A binder at this site on the single-stranded DNA-binding protein from Actinomycetes faced a mixed chemical problem. Aromatic and aliphatic side chains on the target's strands offered surface to bury, but they lay among charged groups and exposed backbone that needed polar partners. A nanobody (VHH) had to accommodate both with its binding loops, CDR1, CDR2 and CDR3.

Target sequence: MYGKLTERQWKLIAKNPDSYTGRTYVVYGQVTQFDAATGTDAFRANVGGRNLTYEFEYDTNTLLQGDAGRLSDLVQDDEFQAKVTVLGSFSYDTQIGGETTVPLLRVDSIKVL

Starting nanobody: QVQLVESGGGVVQTGDSLMLSCTVSGHTYSFYRKGWFRQTPRKQREFVAAIDGISGRTIYGNSVKGRFTVSRDNAKNMVYLRMNSLKPEDTAVYFCAVSRPKVTSSSDPSEYDYWGQGTQVTVSS

Modelled complex:
Amino acid sequence: MYGKLTERQWKLIAKNPDSYTGRTYVVYGQVTQFDAATGTDAFRANVGGRNLTYEFEYDTNTLLQGDAGRLSDLVQDDEFQAKVTVLGSFSYDTQIGGETTVPLLRVDSIKVL
Amino acid sequence: QVQLVESGGGVVQTGDSLMLSCTVSGHTYSFYRKGWFRQTPRKQREFVAAIDGISGRTIYGNSVKGRFTVSRDNAKNMVYLRMNSLKPEDTAVYFCAVSRPKVTSSSDPSEYDYWGQGTQVTVSS
């Protein structure tokens, strides 16, 4: 069972994803990176809790991972609806030398919109 | 299940080069930081090098900086360690490792959740 979110509920999850590990939700977003650097089973996206009118309104940088076959139809800039499980937070180094921490989600199903 | 398999170890002479490979299989964490560590029987596991899975930024232990290069191929889920100008002091078992999702120090072995069995590198005088 995958719960629907308001934008406020998503922002609370995104603020502290470790507190929501294992919980399941429907999220929306736009793929920002899915290429050789991410591999075939993970991608970056801007994510929100609701299906938003404009792509730029998705504003939560998020890492998503899942079965490569399930993700095979995605390309950069696609908008999607996904049923996800929260895995917690993920941190990585940026190209400019800082560190970023973002939500990490597992894709249980995904649909291009 | 994550499985890490190192290869490329062996016996070489002082001044030689050697390249180690690590295949990460069982599940796909291409974004995750990868590290190389080494250990001799009488010493604690020593940090060698790490590479960030997203940015590709690298960090090296002081004893290998300038001689070793870490790289990765996320599409193949592989990480490499090229070792140049090898010295007898580089003799050790070399381990590759995959980090946990949140990492504050690449050099801290406790921040790596998955480890290979290691490959022996022996550098003769």
């Amino acid at each position: 069972m995958y719960g629907k979110l308001t934008e406020r509920q998503w922002k609370l999850i995104a603020k502290n994803p470790d507190s929501y590990t294992g919980r399941t939700y429907v999220v929306y977003g736009q793929v920002t990176q899915f290429d050789a650097a991410t591999g075939t089973d993970a991608f970056r996206a801007n994510v929100g809790g609701r299906n938003l009118t404009y792509e730029f309104e998705y504003d939560t940088n998020t890492l998503l991972q899942g079965d490569a076959g399930r993700l095979s139809d995605l390309v950069q800039d696609d908008e999607f609806q996904a049923k996800v499980t929260v895995l917690g937070s993920f941190s990585y180094d940026t190209q400019i030398g800082g560190e970023t921490t973002v939500p990490l989600l597992r894709v249980d199903s995904i649909k291009v919109l | 299940q994550v499985q890490l398999v190192e290869s490329g170890g062996g016996v070489v002479q002082t001044g030689d080069s050697l390249m180690l490979s690590c295949t990460v299989s069982g599940h796909t964490y291409s974004f995750y930081r990868k590290g190389w560590f080494r250990q001799t029987p009488r010493k604690q596991r020593e940090f060698v090098a790490a590479i960030d899975g997203i940015s590709g930024r690298t960090i090296y232990g002081n004893s290998v900086k300038g001689r070793f290069t870490v790289s990765r191929d996320n599409a193949k889920n592989m990480v490499y360690l090229r070792m140049n100008s090898l010295k007898p002091e580089d003799t050790a078992v070399y381990f590759c490792a995959v980090s946990r999702p949140k990492v504050t120090s690449s050099s801290d072995p406790s921040e790596y959740d998955y480890w290979g069995q290691g490959t022996q590198v022996t550098v003769s005088s």

All structures and binding effects described here were computed, and would need to be confirmed by experiment. Residues are numbered sequentially along each chain, not by an antibody scheme. Each step edited the template, meaning the best nanobody so far, and was compared with it.

## Step 1: Arg33 in CDR1

Editing Arg33 to Tyr made predicted affinity fall sharply. The arginine had formed a salt bridge with the target's Asp93, which neutral tyrosine could not reproduce. The variant had no reliable binding pose, so the lost charge pairing was a likely cause, though unproven. The template was kept.

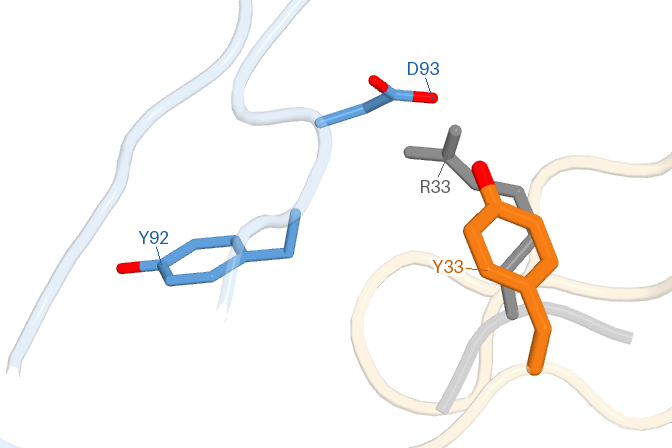
Arg33 to Tyr near Tyr92 and Asp93, with the old side chain gray, the new one orange and target residues blue. Each close-up shows one of several predicted models, with close polar atoms joined by dashes; the discussion ignores those that don't recur across predictions.

## Step 2: Arg57 in CDR2

With Arg57 to Asp, predicted affinity again fell steeply, and the edit was discarded. Arginine had rested against the target's Gly97. No dependable pose emerged for aspartate, whose negative charge may have been unwelcome near the target's Asp93.

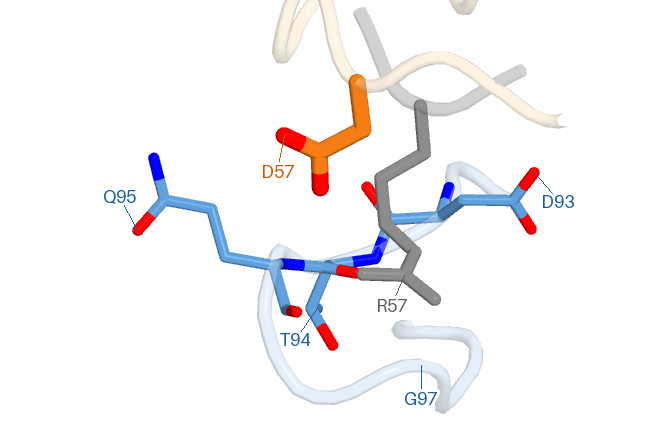
Arg57 to Asp beside the target's Asp93, Thr94, Gln95 and Gly97.

## Step 3: Ile54 in CDR2

Predicted affinity rose with Ile54 to Val. Isoleucine had packed against the target's Leu63 and Tyr92; valine kept Tyr92 and touched Arg44 in place of Leu63. Being one carbon smaller but still branched and nonpolar, it may have seated the loop more comfortably. This variant became the template.

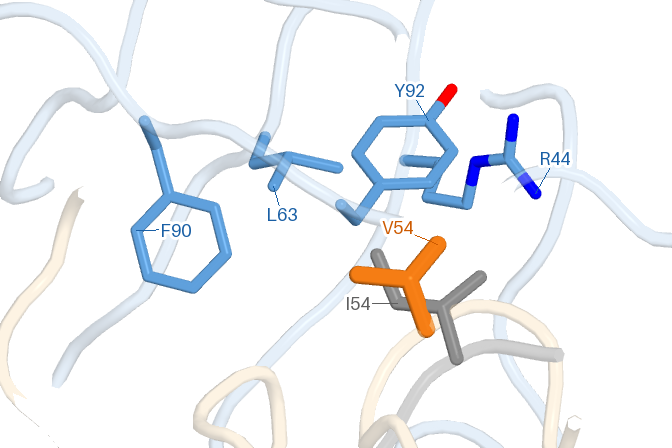
Ile54 to Val among the target's Arg44, Leu63, Phe90 and Tyr92.

## Step 4: Tyr32 in CDR1

Tyr32 to Trp brought a large fall in predicted affinity. Tyrosine had lain against the target's Phe90, and the bulkier indole perhaps did not fit there, although the modelled complex was too uncertain to tell. Tyr32 stayed.

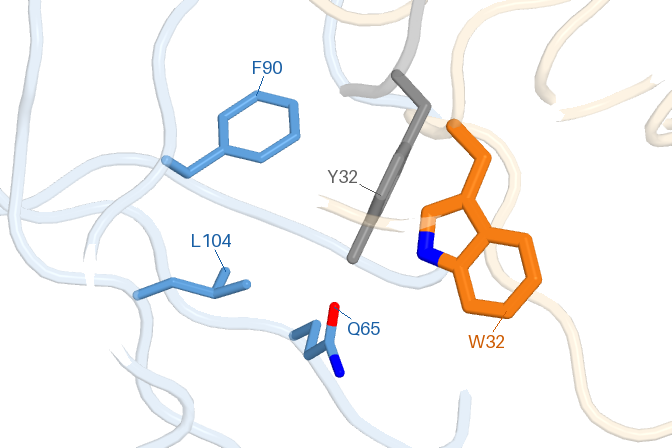
Tyr32 to Trp near the target's Gln65, Phe90 and Leu104.

## Step 5: Val103 in CDR3

After Val103 to Thr, predicted affinity fell sharply. In the template, valine only grazed the target's Glu99. Threonine has nearly the same shape, with a hydroxyl replacing a methyl, yet the variant could not be placed with confidence. So faint a contact did not explain the loss, and valine was retained.

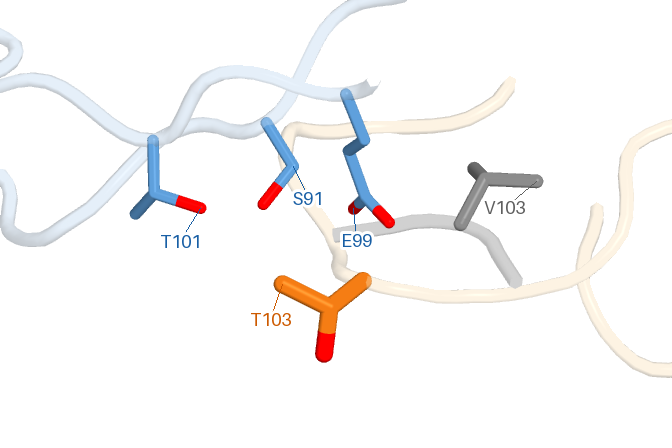
Val103 to Thr, overlaid on the template's pose, near the target's Ser91, Glu99 and Thr101.

## Step 6: Ser55 in CDR2

Predicted affinity fell when Ser55 was edited to Tyr. Serine had hydrogen-bonded to the backbone of the target's Asp93 and, through its own backbone, to Gln95. Tyrosine still packed along Thr94 and Gln95, added Tyr92 and hydrogen-bonded to Arg44, but gave up both original bonds.

The binder's Arg57 and Pro101 gained packing, while its Ser30 lost a bond to the target's Asp41 and its Val54 left Arg44. The added surface apparently did not repay the lost bonds, and the template stood.

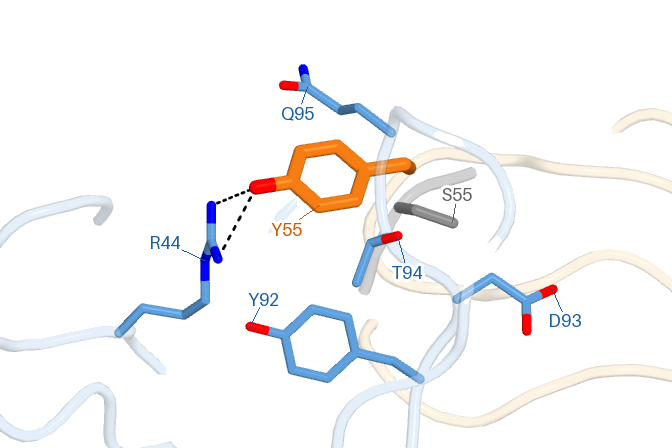
Ser55 to Tyr beside the target's Arg44, Tyr92, Asp93, Thr94 and Gln95.

## Step 7: Arg33, Arg57 and Val103

Combining Arg33 to Asn, Arg57 to Lys and Val103 to Leu made predicted affinity fall far below the template's. Asparagine removed the charge that paired with the target's Asp93, lysine kept a positive charge near Gly97, and leucine added bulk near Glu99. The set gave no trustworthy pose and was dropped, with no single edit identifiable as the cause.

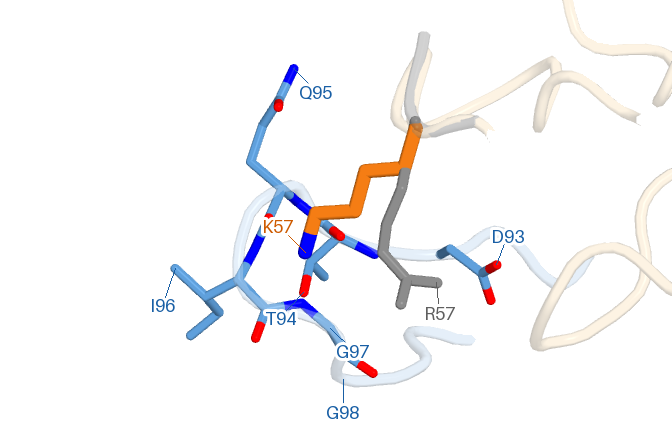
Arg57 to Lys, overlaid on the template's pose, along the target's stretch from Asp93 to Gly98.

## Step 8: Thr28, Phe31 and Ser55

Thr28 to Trp, Phe31 to Leu and Ser55 to Gly together produced a steep fall in predicted affinity. Thr28 had hydrogen-bonded to the target's Asp41, and Ser55 to its Asp93 backbone. Phe31 had nestled among the target's Ala42, Phe43, Arg44, Leu63, Phe90 and Leu104. Two hydroxyls and that ring disappeared at once, and the pose became uncertain. None of the edits was kept.

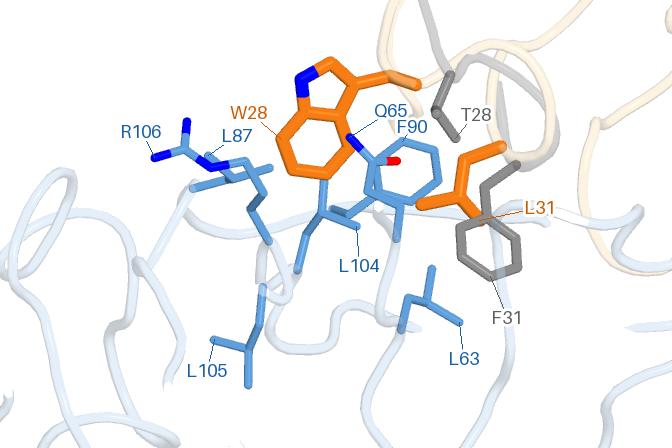
Phe31 to Leu and Thr28 to Trp, overlaid on the template's pose, near the target's Leu63, Gln65, Phe90 and Leu104.

## Step 9: Phe31, Tyr32 and Ser55

Predicted affinity fell heavily with Phe31 to Trp, Tyr32 to His and Ser55 to Asn. Both binder rings that met the target's Phe90 were altered, as was the serine bonded to its Asp93 backbone. Crowding or added polarity could have been responsible, but no convincing pose was found. The template was unchanged.

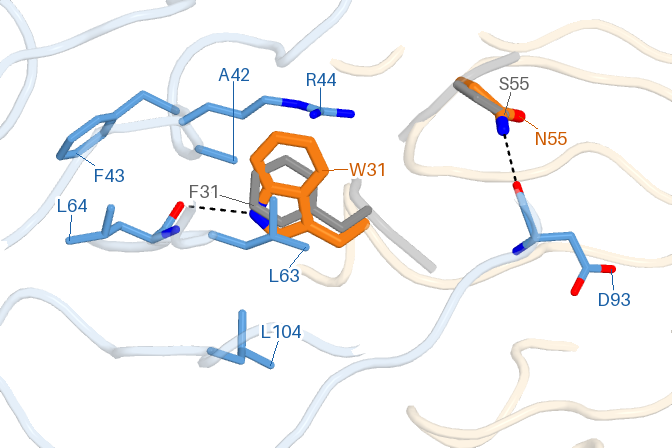
Phe31 to Trp and Ser55 to Asn, with the target's Ala42, Phe43, Arg44, Leu63 and Asp93.

## Step 10: Tyr32 in CDR1

Tyr32 to Ile caused a large fall in predicted affinity. Isoleucine still touched the target's Phe90, but neighboring contacts shifted. The binder's Phe31 left the target's Phe43 and Arg44 for Gln65, its Ser30 lost a bond to the Thr38 backbone, and its Tyr29 picked up Leu87 and Leu104. With tryptophan also disfavored, this suggested that tyrosine's particular shape helped position CDR1, and it was retained.

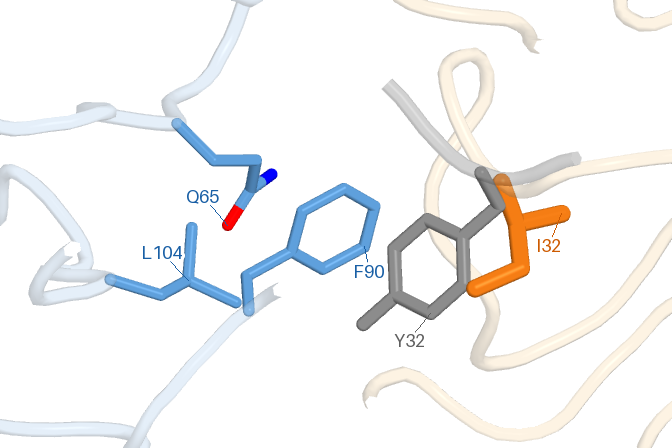
Tyr32 to Ile near the target's Gln65, Phe90 and Leu104.

## Step 11: Phe31 in CDR1

Predicted affinity fell with Phe31 to Val. Valine held on to the target's Ala42, Leu63 and Phe90 and added Thr38, but no longer reached Phe43, Arg44 or Leu104. The binder's Pro101 took up Leu104, while its Val54 and Asn74 lost packing on the target's Arg44 and Ala37, respectively. Valine seemed too short to span the patch and was not adopted.

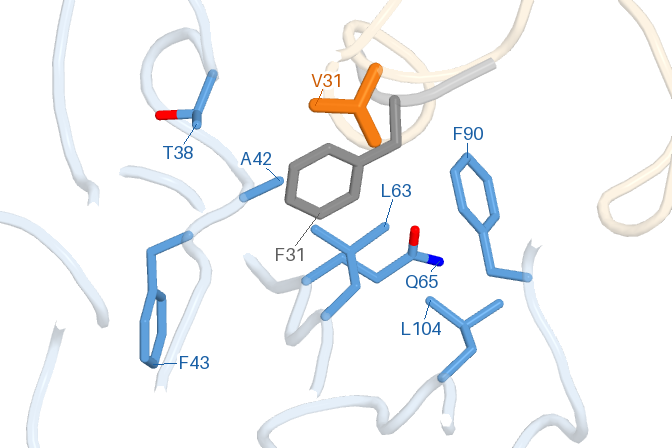
Phe31 to Val among the target's Thr38, Ala42, Phe43, Leu63, Phe90 and Leu104.

## Step 12: Phe31 in CDR1

On its own, Phe31 to Leu also made predicted affinity fall. Leucine touched the target's Thr38, Ala42 and Leu63, losing Phe43, Arg44, Phe90 and Leu104. Hydrophobicity alone was apparently no substitute for a broad, flat ring, so phenylalanine remained.

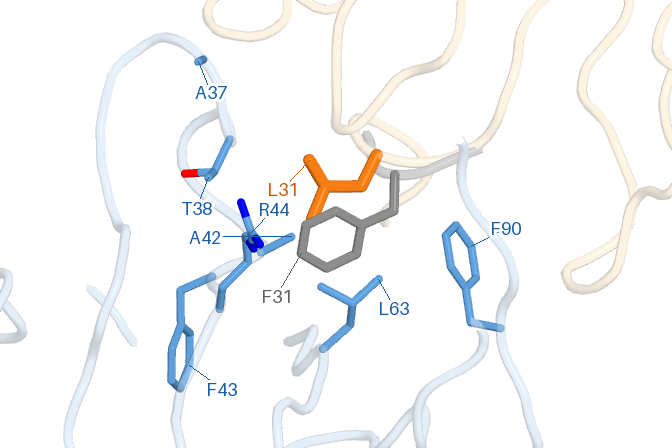
Phe31 to Leu beside the target's Thr38, Ala42, Phe43, Arg44, Leu63 and Phe90.

## Step 13: Val54, Ser55 and Val103

With Val54 to Thr, Ser55 to Phe and Val103 to Thr, predicted affinity fell sharply. The edits put a hydroxyl where valine had met the target's Arg44 and Tyr92, and removed the one bonded to its Asp93 backbone. The complex could not be modelled reliably. Since Val103 to Thr had been very costly alone, little could be inferred about the other two edits, and all were discarded.

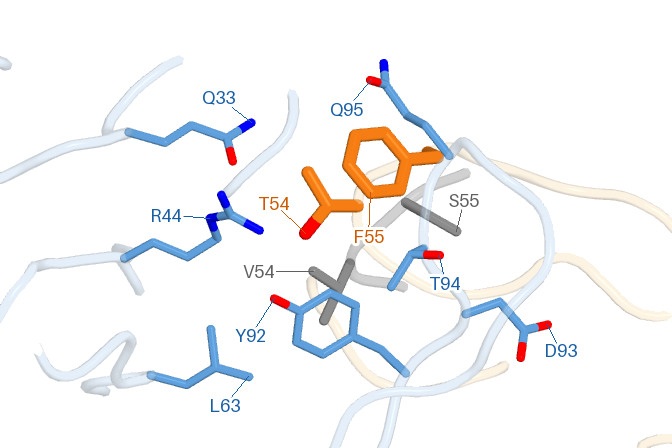
Ser55 to Phe and Val54 to Thr near the target's Arg44, Leu63, Tyr92, Asp93 and Gln95.

## Step 14: Phe31, Val54 and Pro101

A steep fall in predicted affinity followed Phe31 to Leu, Val54 to Ile and Pro101 to Arg. The first repeated an unfavorable edit and the second undid a favorable one. In CDR3, proline had packed on the target's Phe90 and shared a backbone hydrogen bond with Ser91. Flexible arginine might have loosened that arrangement, but its effect was not isolated and the pose was unresolved. The template stood.

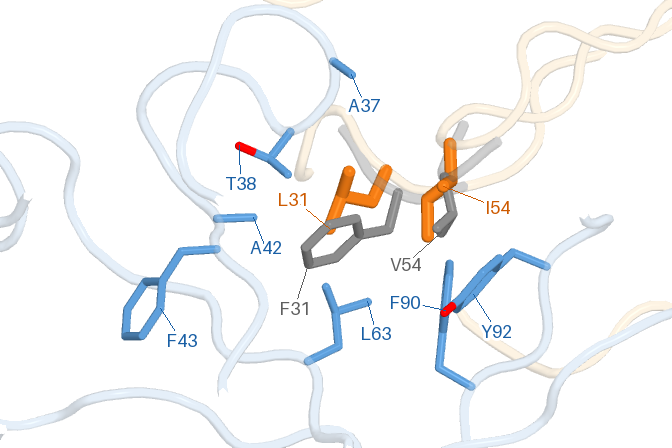
Phe31 to Leu and Val54 to Ile near the target's Ala42, Phe43, Leu63, Phe90 and Tyr92.

## Step 15: Asp113 in CDR3

Editing Asp113 to Leu made predicted affinity rise. Neither residue had a lasting contact with the target, although the binder's Arg57 gained a hydrogen bond to the target's Gln95 backbone. Local contacts offered no explanation; removing a negative charge near an acidic site, or altering how CDR3 sat, may have helped indirectly. Leu113 entered the template.

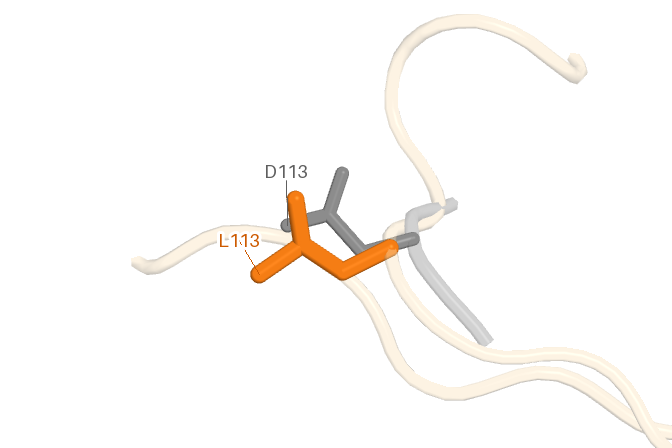
Asp113 to Leu, with no target residue close enough to be drawn.

## Step 16: Phe31 in CDR1

Predicted affinity fell sharply with Phe31 to Thr. Threonine touched only the target's Thr38 and Leu63, leaving Ala42, Phe43, Arg44 and Phe90. The binder's Val54 also lost the target's Arg44, although its Val103 gained a backbone bond to Ser91. Being both small and polar probably suited this largely nonpolar patch especially poorly, and the edit was rejected.

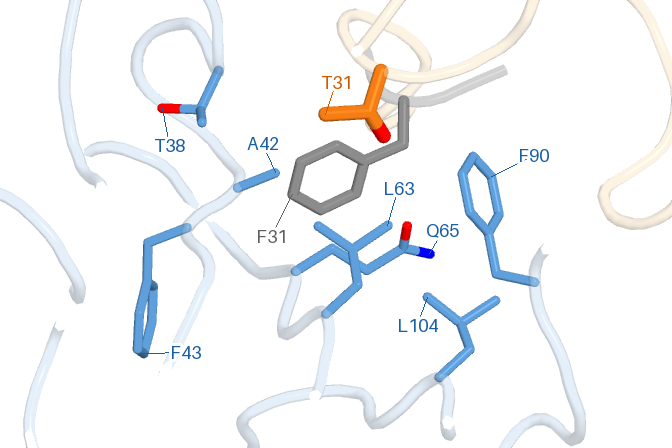
Phe31 to Thr among the target's Thr38, Ala42, Phe43, Leu63 and Phe90.

## Step 17: Thr28, Val54 and Arg57

Thr28 to His, Val54 to Pro and Arg57 to Asn led to a large fall in predicted affinity. Thr28 had packed on the target's Asp41 and Gln65, Val54 on Arg44 and Tyr92, and Arg57 had touched Asp93 and bonded to the Gln95 backbone. Proline could have distorted CDR2, and asparagine lacked arginine's reach and charge, but without a credible pose these remained guesses. The template was kept.

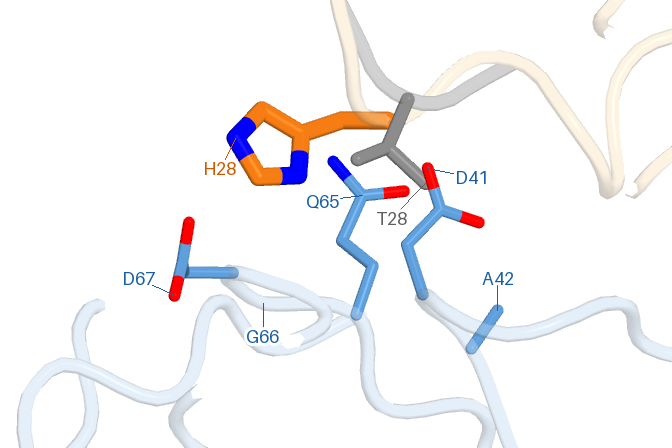
Thr28 to His near the target's Asp41, Ala42, Gln65, Gly66 and Asp67.

## Step 18: Ser30 in CDR1

Ser30 to Asn left predicted affinity essentially unchanged. Like serine, asparagine hydrogen-bonded to the target's Asp41 and to the backbone of Thr38. The amide seemed to do the hydroxyl's job and no more, so the template retained serine.

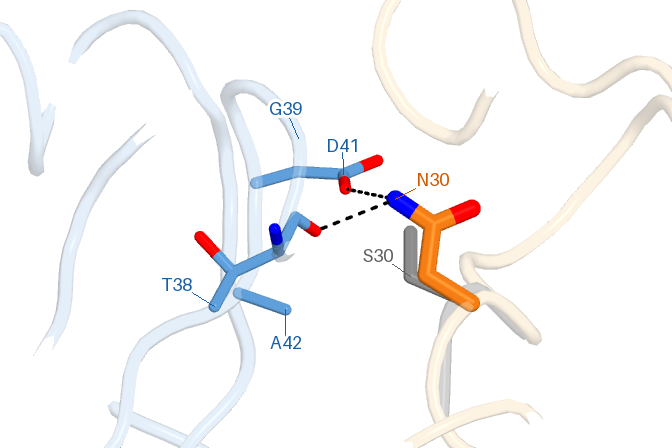
Ser30 to Asn beside the target's Thr38, Gly39, Asp41 and Ala42.

## Step 19: Thr28, Ser30 and Ser55

Predicted affinity rose with Thr28 to Asn, Ser30 to Asn and Ser55 to Thr. Where Thr28 had only packed on the target's Asp41 and Gln65, Asn28 hydrogen-bonded to Asp41 through both side chain and backbone, and to the backbone of Gly66. Asn30 preserved serine's bonds. Thr55 kept the bonds to the target's Asp93 and Gln95 while extending its packing from Thr94 to Tyr92 and Gln95. The binder's Phe31 and Val54 also regained the target's Leu104 and Leu63, respectively.

Because Ser30 to Asn had been neutral alone, the gain plausibly came from the other edits or from the combination, but neither could be credited individually. All three were carried forward.

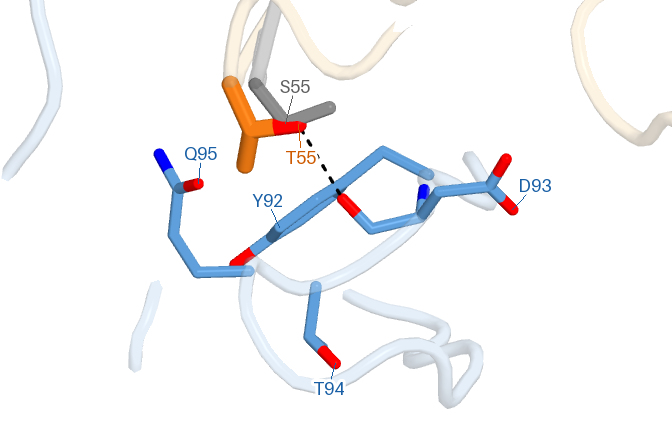
Ser55 to Thr beside the target's Tyr92, Asp93, Thr94 and Gln95.

## What the predictions favored

The best design combined Thr28 to Asn, Ser30 to Asn, Ile54 to Val, Ser55 to Thr and Asp113 to Leu. Its interface was modelled with confidence, and its predicted affinity was far above that of the starting nanobody.

Final nanobody: QVQLVESGGGVVQTGDSLMLSCTVSGHNYNFYRKGWFRQTPRKQREFVAAIDGVTGRTIYGNSVKGRFTVSRDNAKNMVYLRMNSLKPEDTAVYFCAVSRPKVTSSSDPSEYLYWGQGTQVTVSS

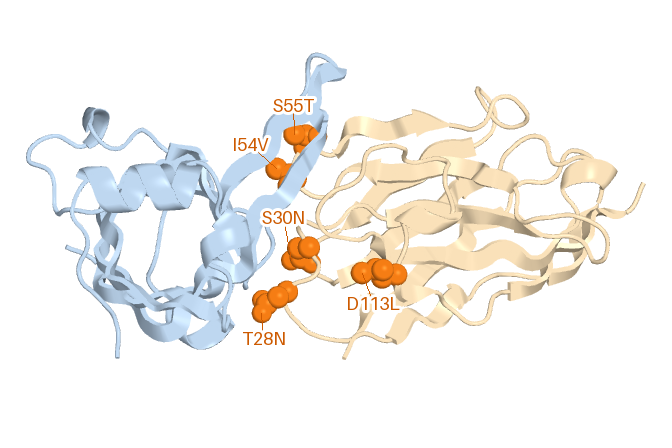
The final complex, with the target pale blue, the binder pale orange and side chains that differ from the start as orange spheres.

The predictions favored an aromatic center, with the binder's Phe31 spanning the target's patch around Ala42, Leu63 and Phe90, and its Tyr32 against Phe90. Beside these, compact nonpolar Val54 suited the target's Tyr92. At the edges they favored small hydrogen-bonding side chains: Asn28 and either serine or asparagine at 30 toward the target's Asp41 loop, and a hydroxyl at 55 for its Asp93 backbone.

They also favored keeping the binder's Arg33 and Arg57 near the target's Asp93, along with Val103 and Leu113, whose benefits had no clear contact explanation. The binder's Asp52, Asn74, Pro101 and Lys102, the last paired with the target's Asp18, also contributed contacts but were never edited alone.

What the predictions advised against in the binder was shrinking Phe31, reshaping Tyr32, removing the charge at 33 or reversing it at 57, making 103 polar, and trading the backbone-directed hydrogen bond at 55 for a bulky ring.